Target, a LexA repressor DNA-binding domain-containing protein from Streptomyces (possibly a single domain of it): MLIPHRGDAADEGGLPGDYRKILAIVREADGPVQVRAVGERLGLDASVHGKLEPLRAKMTKLAAQGWLHKRGDGRFTARP

Starting antibody Fv: VH: QVQLQESGPGLVKPSQTLSLTCSFSGFSLTSSVIYDGWIRQPSGKGLEWLAYISASGGGFYNPSLKSRLTISKDTSKNQVSLKITSVTAADTAVYFCARKDYSFIDYWGQGTLVTVSS VL: DIQMTQSTSSLSASVGDRVTITCRASQRISDFLAWYQQKPGKAVKLLIYYANKLQSGVPSRFSGSGSGTDYTLTISSLQQEDFATYFCQQDLRSPSTFGQGTKLEIK

Folding the sequences together gives this model.
Amino acid sequence: MLIPHRGDAADEGGLPGDYRKILAIVREADGPVQVRAVGERLGLDASVHGKLEPLRAKMTKLAAQGWLHKRGDGRFTARP
Amino acid sequence: QVQLQESGPGLVKPSQTLSLTCSFSGFSLTSSVIYDGWIRQPSGKGLEWLAYISASGGGFYNPSLKSRLTISKDTSKNQVSLKITSVTAADTAVYFCARKDYSFIDYWGQGTLVTVSS
Amino acid sequence: DIQMTQSTSSLSASVGDRVTITCRASQRISDFLAWYQQKPGKAVKLLIYYANKLQSGVPSRFSGSGSGTDYTLTISSLQQEDFATYFCQQDLRSPSTFGQGTKLEIK
Repeated sequence: MLIPHRGDAADEGGLPGDYRKILAIVREADGPVQVRAVGERLGLDASVHGKLEPLRAKMTKLAAQGWLHKRGDGRFTARP
Repeated sequence: QVQLQESGPGLVKPSQTLSLTCSFSGFSLTSSVIYDGWIRQPSGKGLEWLAYISASGGGFYNPSLKSRLTISKDTSKNQVSLKITSVTAADTAVYFCARKDYSFIDYWGQGTLVTVSS
Repeated sequence: DIQMTQSTSSLSASVGDRVTITCRASQRISDFLAWYQQKPGKAVKLLIYYANKLQSGVPSRFSGSGSGTDYTLTISSLQQEDFATYFCQQDLRSPSTFGQGTKLEIK
């Protein structure tokens, strides 16, 4: 799924709804977050293998498009 | 025109499994941005979200009830079903089916009353 | 869980009044907030989504405002058909939760 680059958007309003929610969760977190922690806040069943992989792909895409920063330890932060 | 219609048993005995079905018309259950699910309202109480199911069949459950809930869908019949196991009087409520477009419920059924009684 | 509080459970008003109904979240919800109208024997109706967006087919006398934890539904000139119960809902974090409702009654 295509999402806009952060540099080309006036705000997060151009993001698809599930991407916008993921961004909001990371922004409201008290520091860098793991994919699992975001999944738990979304209500995903993290105990089933593979259930987090679609979320990981979306968070990776948000980082690639400048909305999130993926740290070397695999945790994510929101860019200001 | 979008329509949602609940079908349920009316009366269920304690400890049994409550089964509900929602029939949809006017849209397909295959859209990736649409979630279908269930909300209940006990008499004189607030609304409680129970479960949603995605286009791909993934279930999302209220954690407080997750061990007793199963949501499923049958795309050939345009139906979504909910099972609640081991019911008690606390499960007496009006049950609504609902369609969520991303994060907001744009269509609700009219609700069906289920009473749990001996 | 995010608790949604509607501080007023019942509100009396007359046709033509401006009515405001408030909703407070126990933590920030980034505008993932909707307002619904419930009448006995009728399907629940979405009025406002994403805090301030008017749903198609809803009269323009309804509006939503607020941000962060504090949100408001406003009816600018109350009509007879607007007497109902109004609920807010957050859907930022699971479980999605509703306010307890505000019943709007004829004065």

The site ran along a helical stretch of the target from G17 to E28, then took in E40, R41 and L42, the loop residues G43 and L44, and K51. I mark antibody residues HC or LC for heavy or light chain, numbered sequentially along each chain. All structures and binding effects here were computed, and none was tested by experiment. Each variant was built from and compared with the best design so far, which I call the reference.

The first variant combined HC V33E in CDR-H1 with LC R93L in CDR-L3. The valine had no steady target contact, while the arginine lay against target R41, positive charge beside positive charge. Together the swaps made predicted binding stronger, and both went into the reference. LC L93 still rested on R41, now without the like charge, and HC E33 hydrogen-bonded to the backbone of target G17, although it sat near the acidic D18. Either the lost repulsion or the new bond could have been responsible.

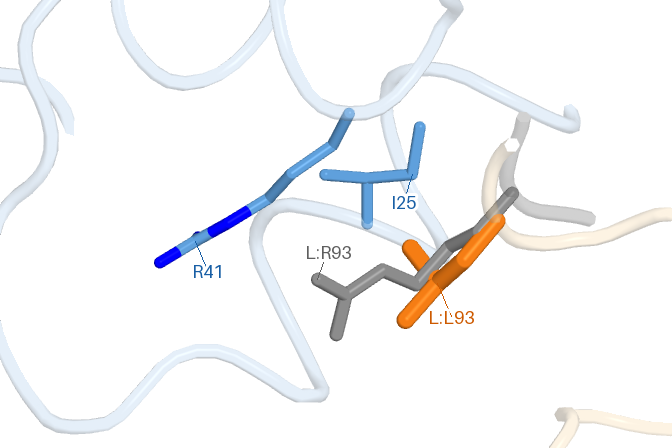
LC R93L beside target I25 and R41, with the old side chain in gray, the new one in orange and target residues in blue. The close-ups each come from a single predicted structure, whose polar contacts are dashed; some don't hold up in repeat predictions, and the text doesn't count them.

HC S103Q lengthened a CDR-H3 serine that hydrogen-bonded to target K21. Carrying it, the antibody was predicted to bind about like the reference, so the serine stayed. The glutamine bonded to target K21, D18 and the G17 backbone, and HC F60 picked up target L42, but HC Y102 no longer lay against G17. The gains and the loss may simply have cancelled.

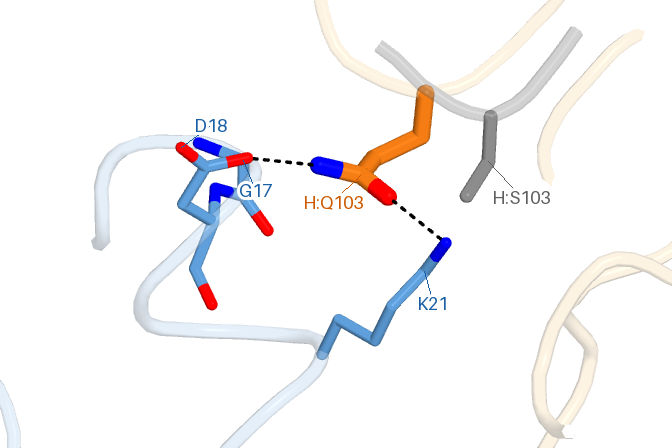
HC S103Q with target G17, D18 and K21.

Next came LC R28H with LC D91Y. The CDR-L1 arginine formed a salt bridge with target E28, and the CDR-L3 aspartate held target K21 through a salt bridge and a backbone hydrogen bond. As I read the prediction, this was a large loss for binding, and the pair was dropped. The model gave no reliable pose to inspect. Removing the charges behind both bridges was a likely cause, though their shares could not be separated.

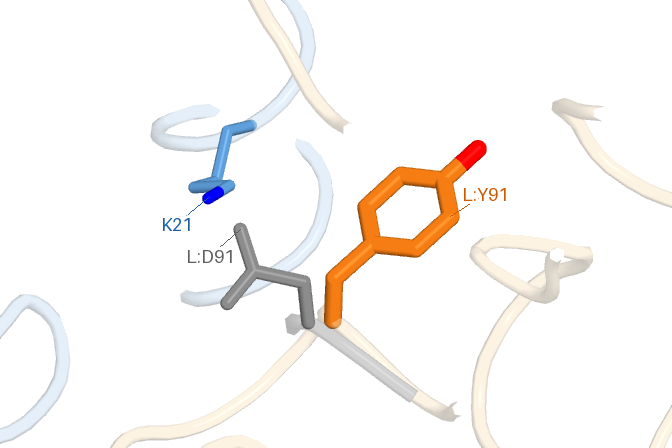
LC D91Y near target K21, with the variant overlaid on the reference pose.

Another variant paired LC F32Y with LC D91Q. The CDR-L1 phenylalanine lay over target K21 and A24, beside the aspartate's bridge to K21. With these swaps present, modeled binding appeared greatly diminished, and neither was kept. No trustworthy pose emerged. Glutamine can hydrogen-bond but has no charge to offer a lysine, which may have mattered, as may the extra hydroxyl on the ring.

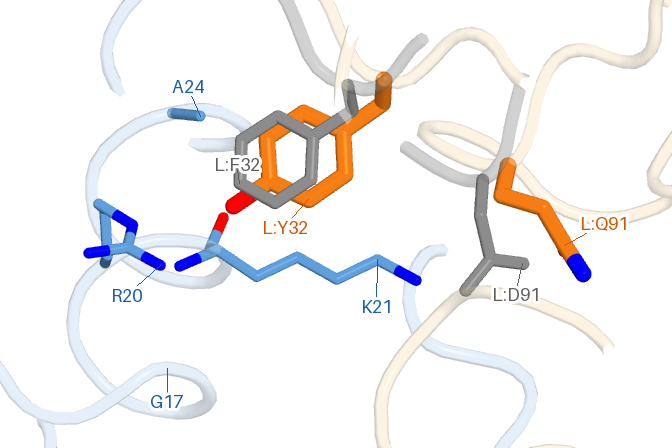
LC F32Y and LC D91Q with target G17, R20, K21 and A24.

HC G58D put a side chain on a CDR-H2 glycine that had no lasting contact with the target. With it in place, the antibody plausibly bound better, going by the model, and this became the reference. The aspartate formed a salt bridge with target K51. Since the swap came alone, it earned the credit, probably by giving that lysine a partner without sacrificing an existing contact.

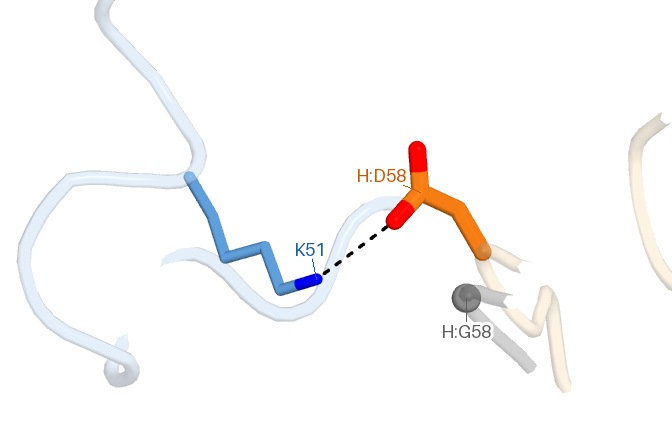
HC G58D and target K51.

HC S103D and LC D91N then changed the serine that hydrogen-bonded to target K21 and the aspartate that bridged to it, in effect moving a negative charge between chains. For this pair, computed binding was far lower, and the reference stood. The antibody could not be placed with confidence. My inference was that an acid at HC 103 could not stand in for the one at LC 91.

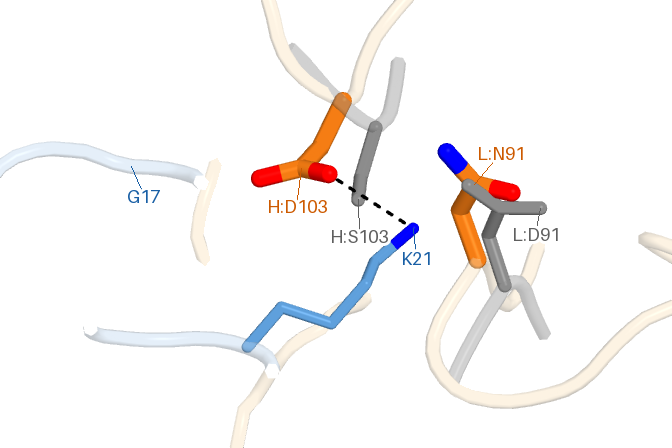
HC S103D and LC D91N with target G17 and K21.

HC F60M came with HC D101N. The CDR-H2 phenylalanine rested on target G43 and L44, whereas the CDR-H3 aspartate had no steady target contact. The two swaps made predicted binding stronger and were carried forward. HC M60 touched G43 but no longer L44, and HC N101 found no target partner, so the contacts did not explain the gain.

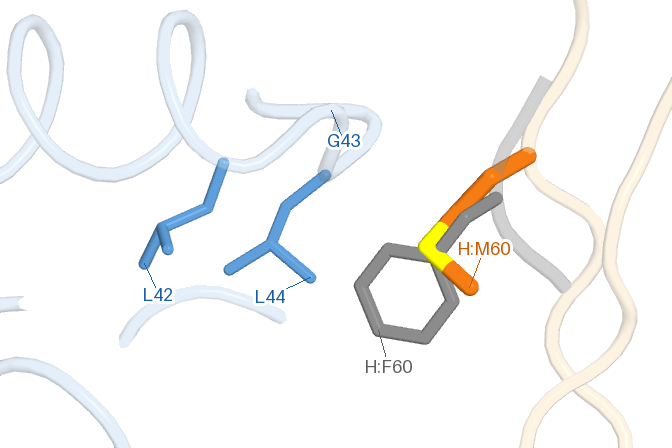
HC F60M against target L42, G43 and L44.

HC S103E was combined with LC S94R. The HC serine bonded to target K21, and the LC serine, in CDR-L3, made a backbone-to-backbone hydrogen bond with target R41. Carrying both, the antibody was expected to bind far worse than the reference, and they were set aside. With no dependable pose, I could only guess at the cause: an arginine may have been unwelcome near target R41 and K21, or the glutamate may have fitted badly.

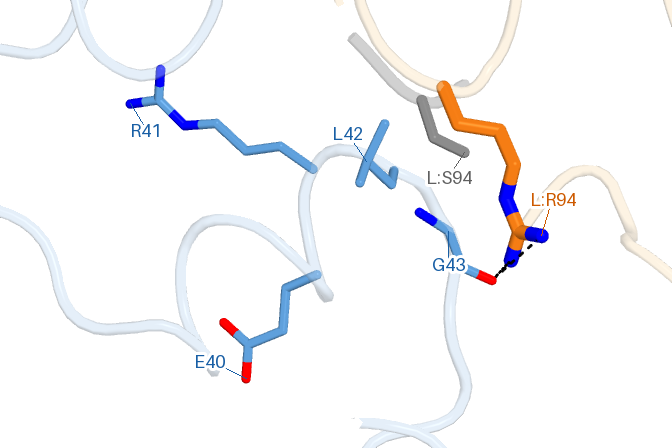
LC S94R with target E40, R41, L42 and G43.

HC M60Q and LC L93Q placed glutamines where methionine had touched target G43 and leucine had leaned on target R41. The way I saw it, the pair was a heavy predicted loss, and it was not retained. The modeled arrangement was too uncertain to read. Polar amides cost more to bury than greasy side chains, so one or both positions probably preferred a nonpolar residue.

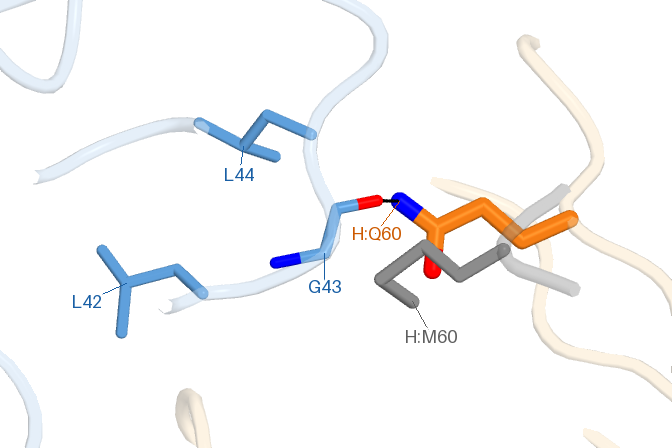
HC M60Q beside target L42, G43 and L44.

LC R28L, on its own, replaced the arginine that lay along target E28 and formed a salt bridge with it. In its presence, computed binding appeared sharply diminished, so the arginine stayed. Leucine still touched E28 but could not pair with its charge, and both LC F32 and LC L92 lost contact with target A24. That suggested the bridge also helped seat the neighboring LC residues on the helix.

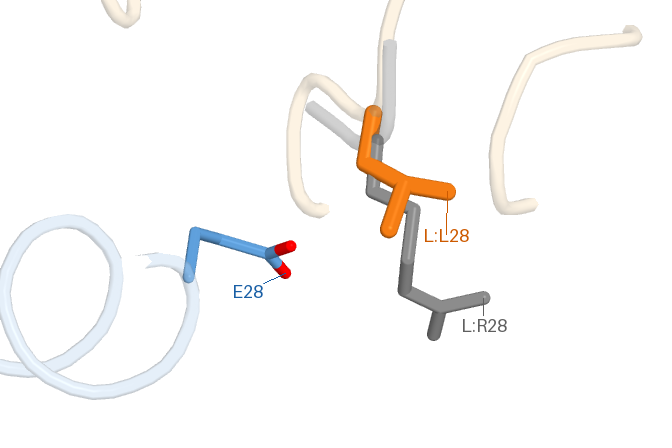
LC R28L and target E28.

HC S103D was then tried alone, again at the serine hydrogen-bonded to target K21. For this swap, predicted binding was lower, and the reference was unchanged. Yet the aspartate did form a salt bridge with K21. That lysine already had LC D91 as a partner, and target D18 lay nearby, so another carboxylate may have gained too little to pay for shedding its water. The neutral glutamine tolerated earlier fitted that reading.

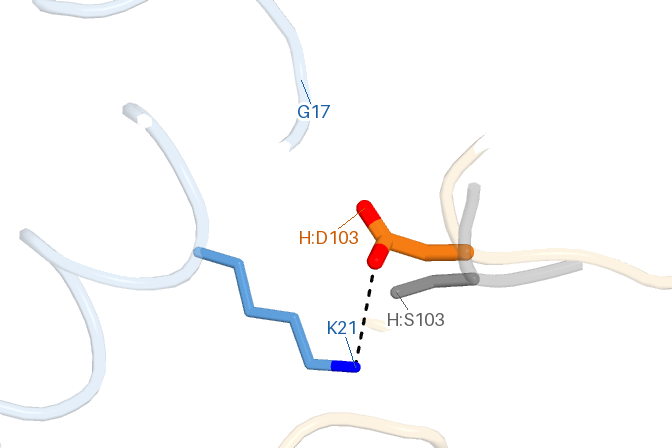
HC S103D with target G17 and K21.

HC Y102H changed a CDR-H3 tyrosine that lay against target G17 and D18 and hydrogen-bonded to the G17 backbone. The swap made modeled binding essentially no different and was not adopted. Histidine only grazed those residues, while LC L93 gained a contact with target I25. Either the tyrosine's contacts were worth little, or the new packing made up for them.

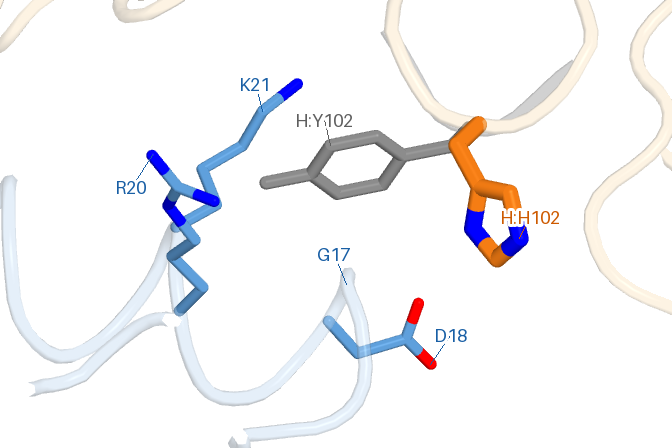
HC Y102H with target G17, D18, R20 and K21.

HC M60F brought back the original phenylalanine, this time alongside LC S94Y. The methionine had touched target G43, and the serine had offered just its backbone bond to target R41. With both in place, the model pointed to better binding, and the variant became the reference. HC F60 again reached target L44 as well as G43, while LC Y94 kept the backbone bond and settled onto L42 and G43. Fuller coverage of this patch was a reasonable explanation, though neither swap was isolated.

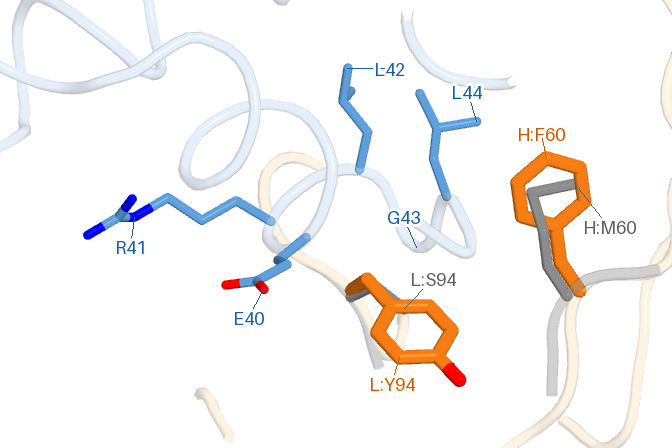
LC S94Y and HC M60F with target E40, R41, L42, G43 and L44.

HC Y102S and LC Y94L removed two tyrosines. The first touched target G17 and bonded to its backbone, and the second held the R41 backbone and covered L42 and G43. Carrying the pair, the antibody was predicted to bind worse than the reference, which kept its tyrosines. Both smaller residues merely brushed their former partners, and LC Y50 in CDR-L2 lost its hydrogen bond to target R20. Looser packing at either spot could have accounted for the drop.

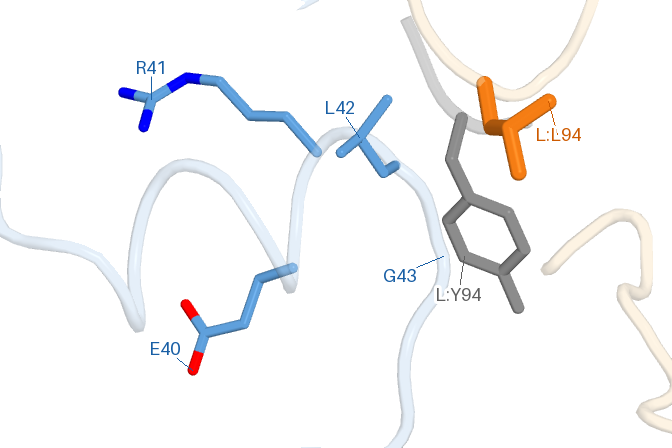
LC Y94L beside target E40, R41, L42 and G43.

HC D36M replaced a CDR-H1 aspartate that had no steady contact with the target. To my eye, it was a gain for predicted binding, and it joined the reference. The methionine made no steady contact either, and the hydrogen bonds from HC Y102 to target G17 and from LC Y50 to target R20 disappeared. The contacts therefore offered no explanation, and an effect within the antibody itself was only a possibility.

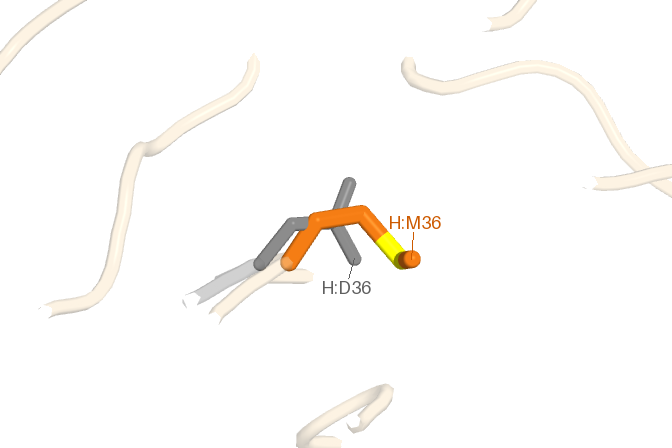
HC D36M, with no target residue close enough to be drawn.

LC Y94K exchanged the tyrosine that covered target L42 and G43 and bonded to the R41 backbone. With lysine there, modeled binding appeared much diminished, and the swap was discarded. The backbone bond and the contacts with L42 and G43 survived, but the new positive charge sat close to target K21. Repulsion was the likely culprit, perhaps compounded by losing the broad aromatic ring.

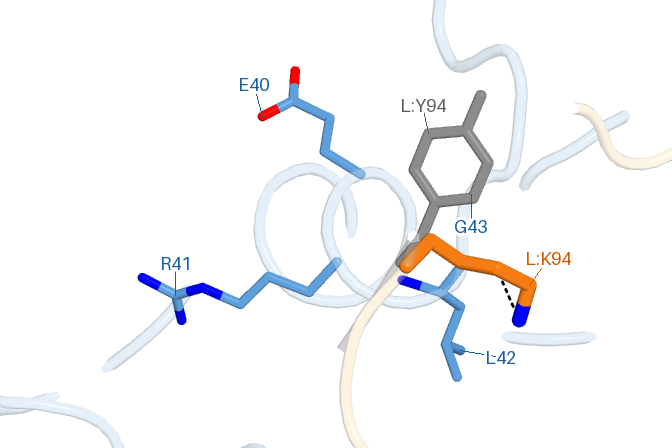
LC Y94K with target E40, R41, L42 and G43.

The best design overall was the reference as it stood after HC D36M. It carried HC V33E, D36M, G58D and D101N plus LC R93L and S94Y, had a confidently modeled interface, and was predicted to bind far better than the start.

Its sequence: VH: QVQLQESGPGLVKPSQTLSLTCSFSGFSLTSSEIYMGWIRQPSGKGLEWLAYISASGDGFYNPSLKSRLTISKDTSKNQVSLKITSVTAADTAVYFCARKNYSFIDYWGQGTLVTVSS VL: DIQMTQSTSSLSASVGDRVTITCRASQRISDFLAWYQQKPGKAVKLLIYYANKLQSGVPSRFSGSGSGTDYTLTISSLQQEDFATYFCQQDLLYPSTFGQGTKLEIK

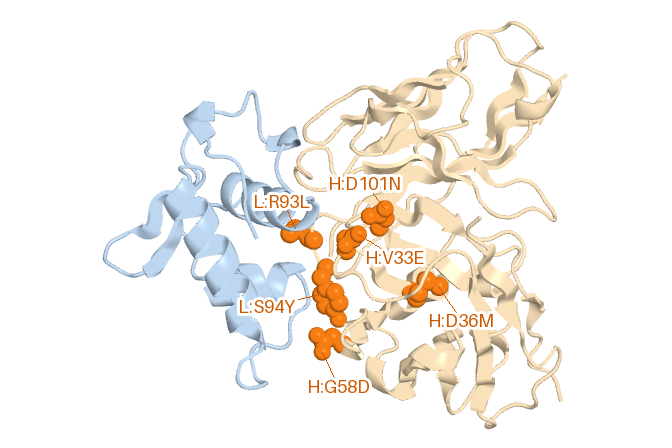
The whole final complex, with the target in pale blue, the antibody in pale orange and side chains that differ from the start as orange spheres.

For this target, the predictions favored well-placed opposite charges: arginine at LC 28 for target E28, aspartate at HC 58 for K51, and aspartate at LC 91 for K21, though that last position was only ever changed alongside another. They also favored nonpolar or aromatic cover, with LC F32 and L92 on the helix around target A24, leucine at LC 93 against R41, and LC Y94 and HC F60 over L42 to L44. A neutral polar residue suited HC 103, and HC 102 accepted histidine as well as tyrosine. Methionine beat aspartate at HC 36 for no visible reason. The predictions argued against removing those salt bridges, adding an acid at HC 103, making HC 60 and LC 93 polar together, or putting a positive charge at LC 94.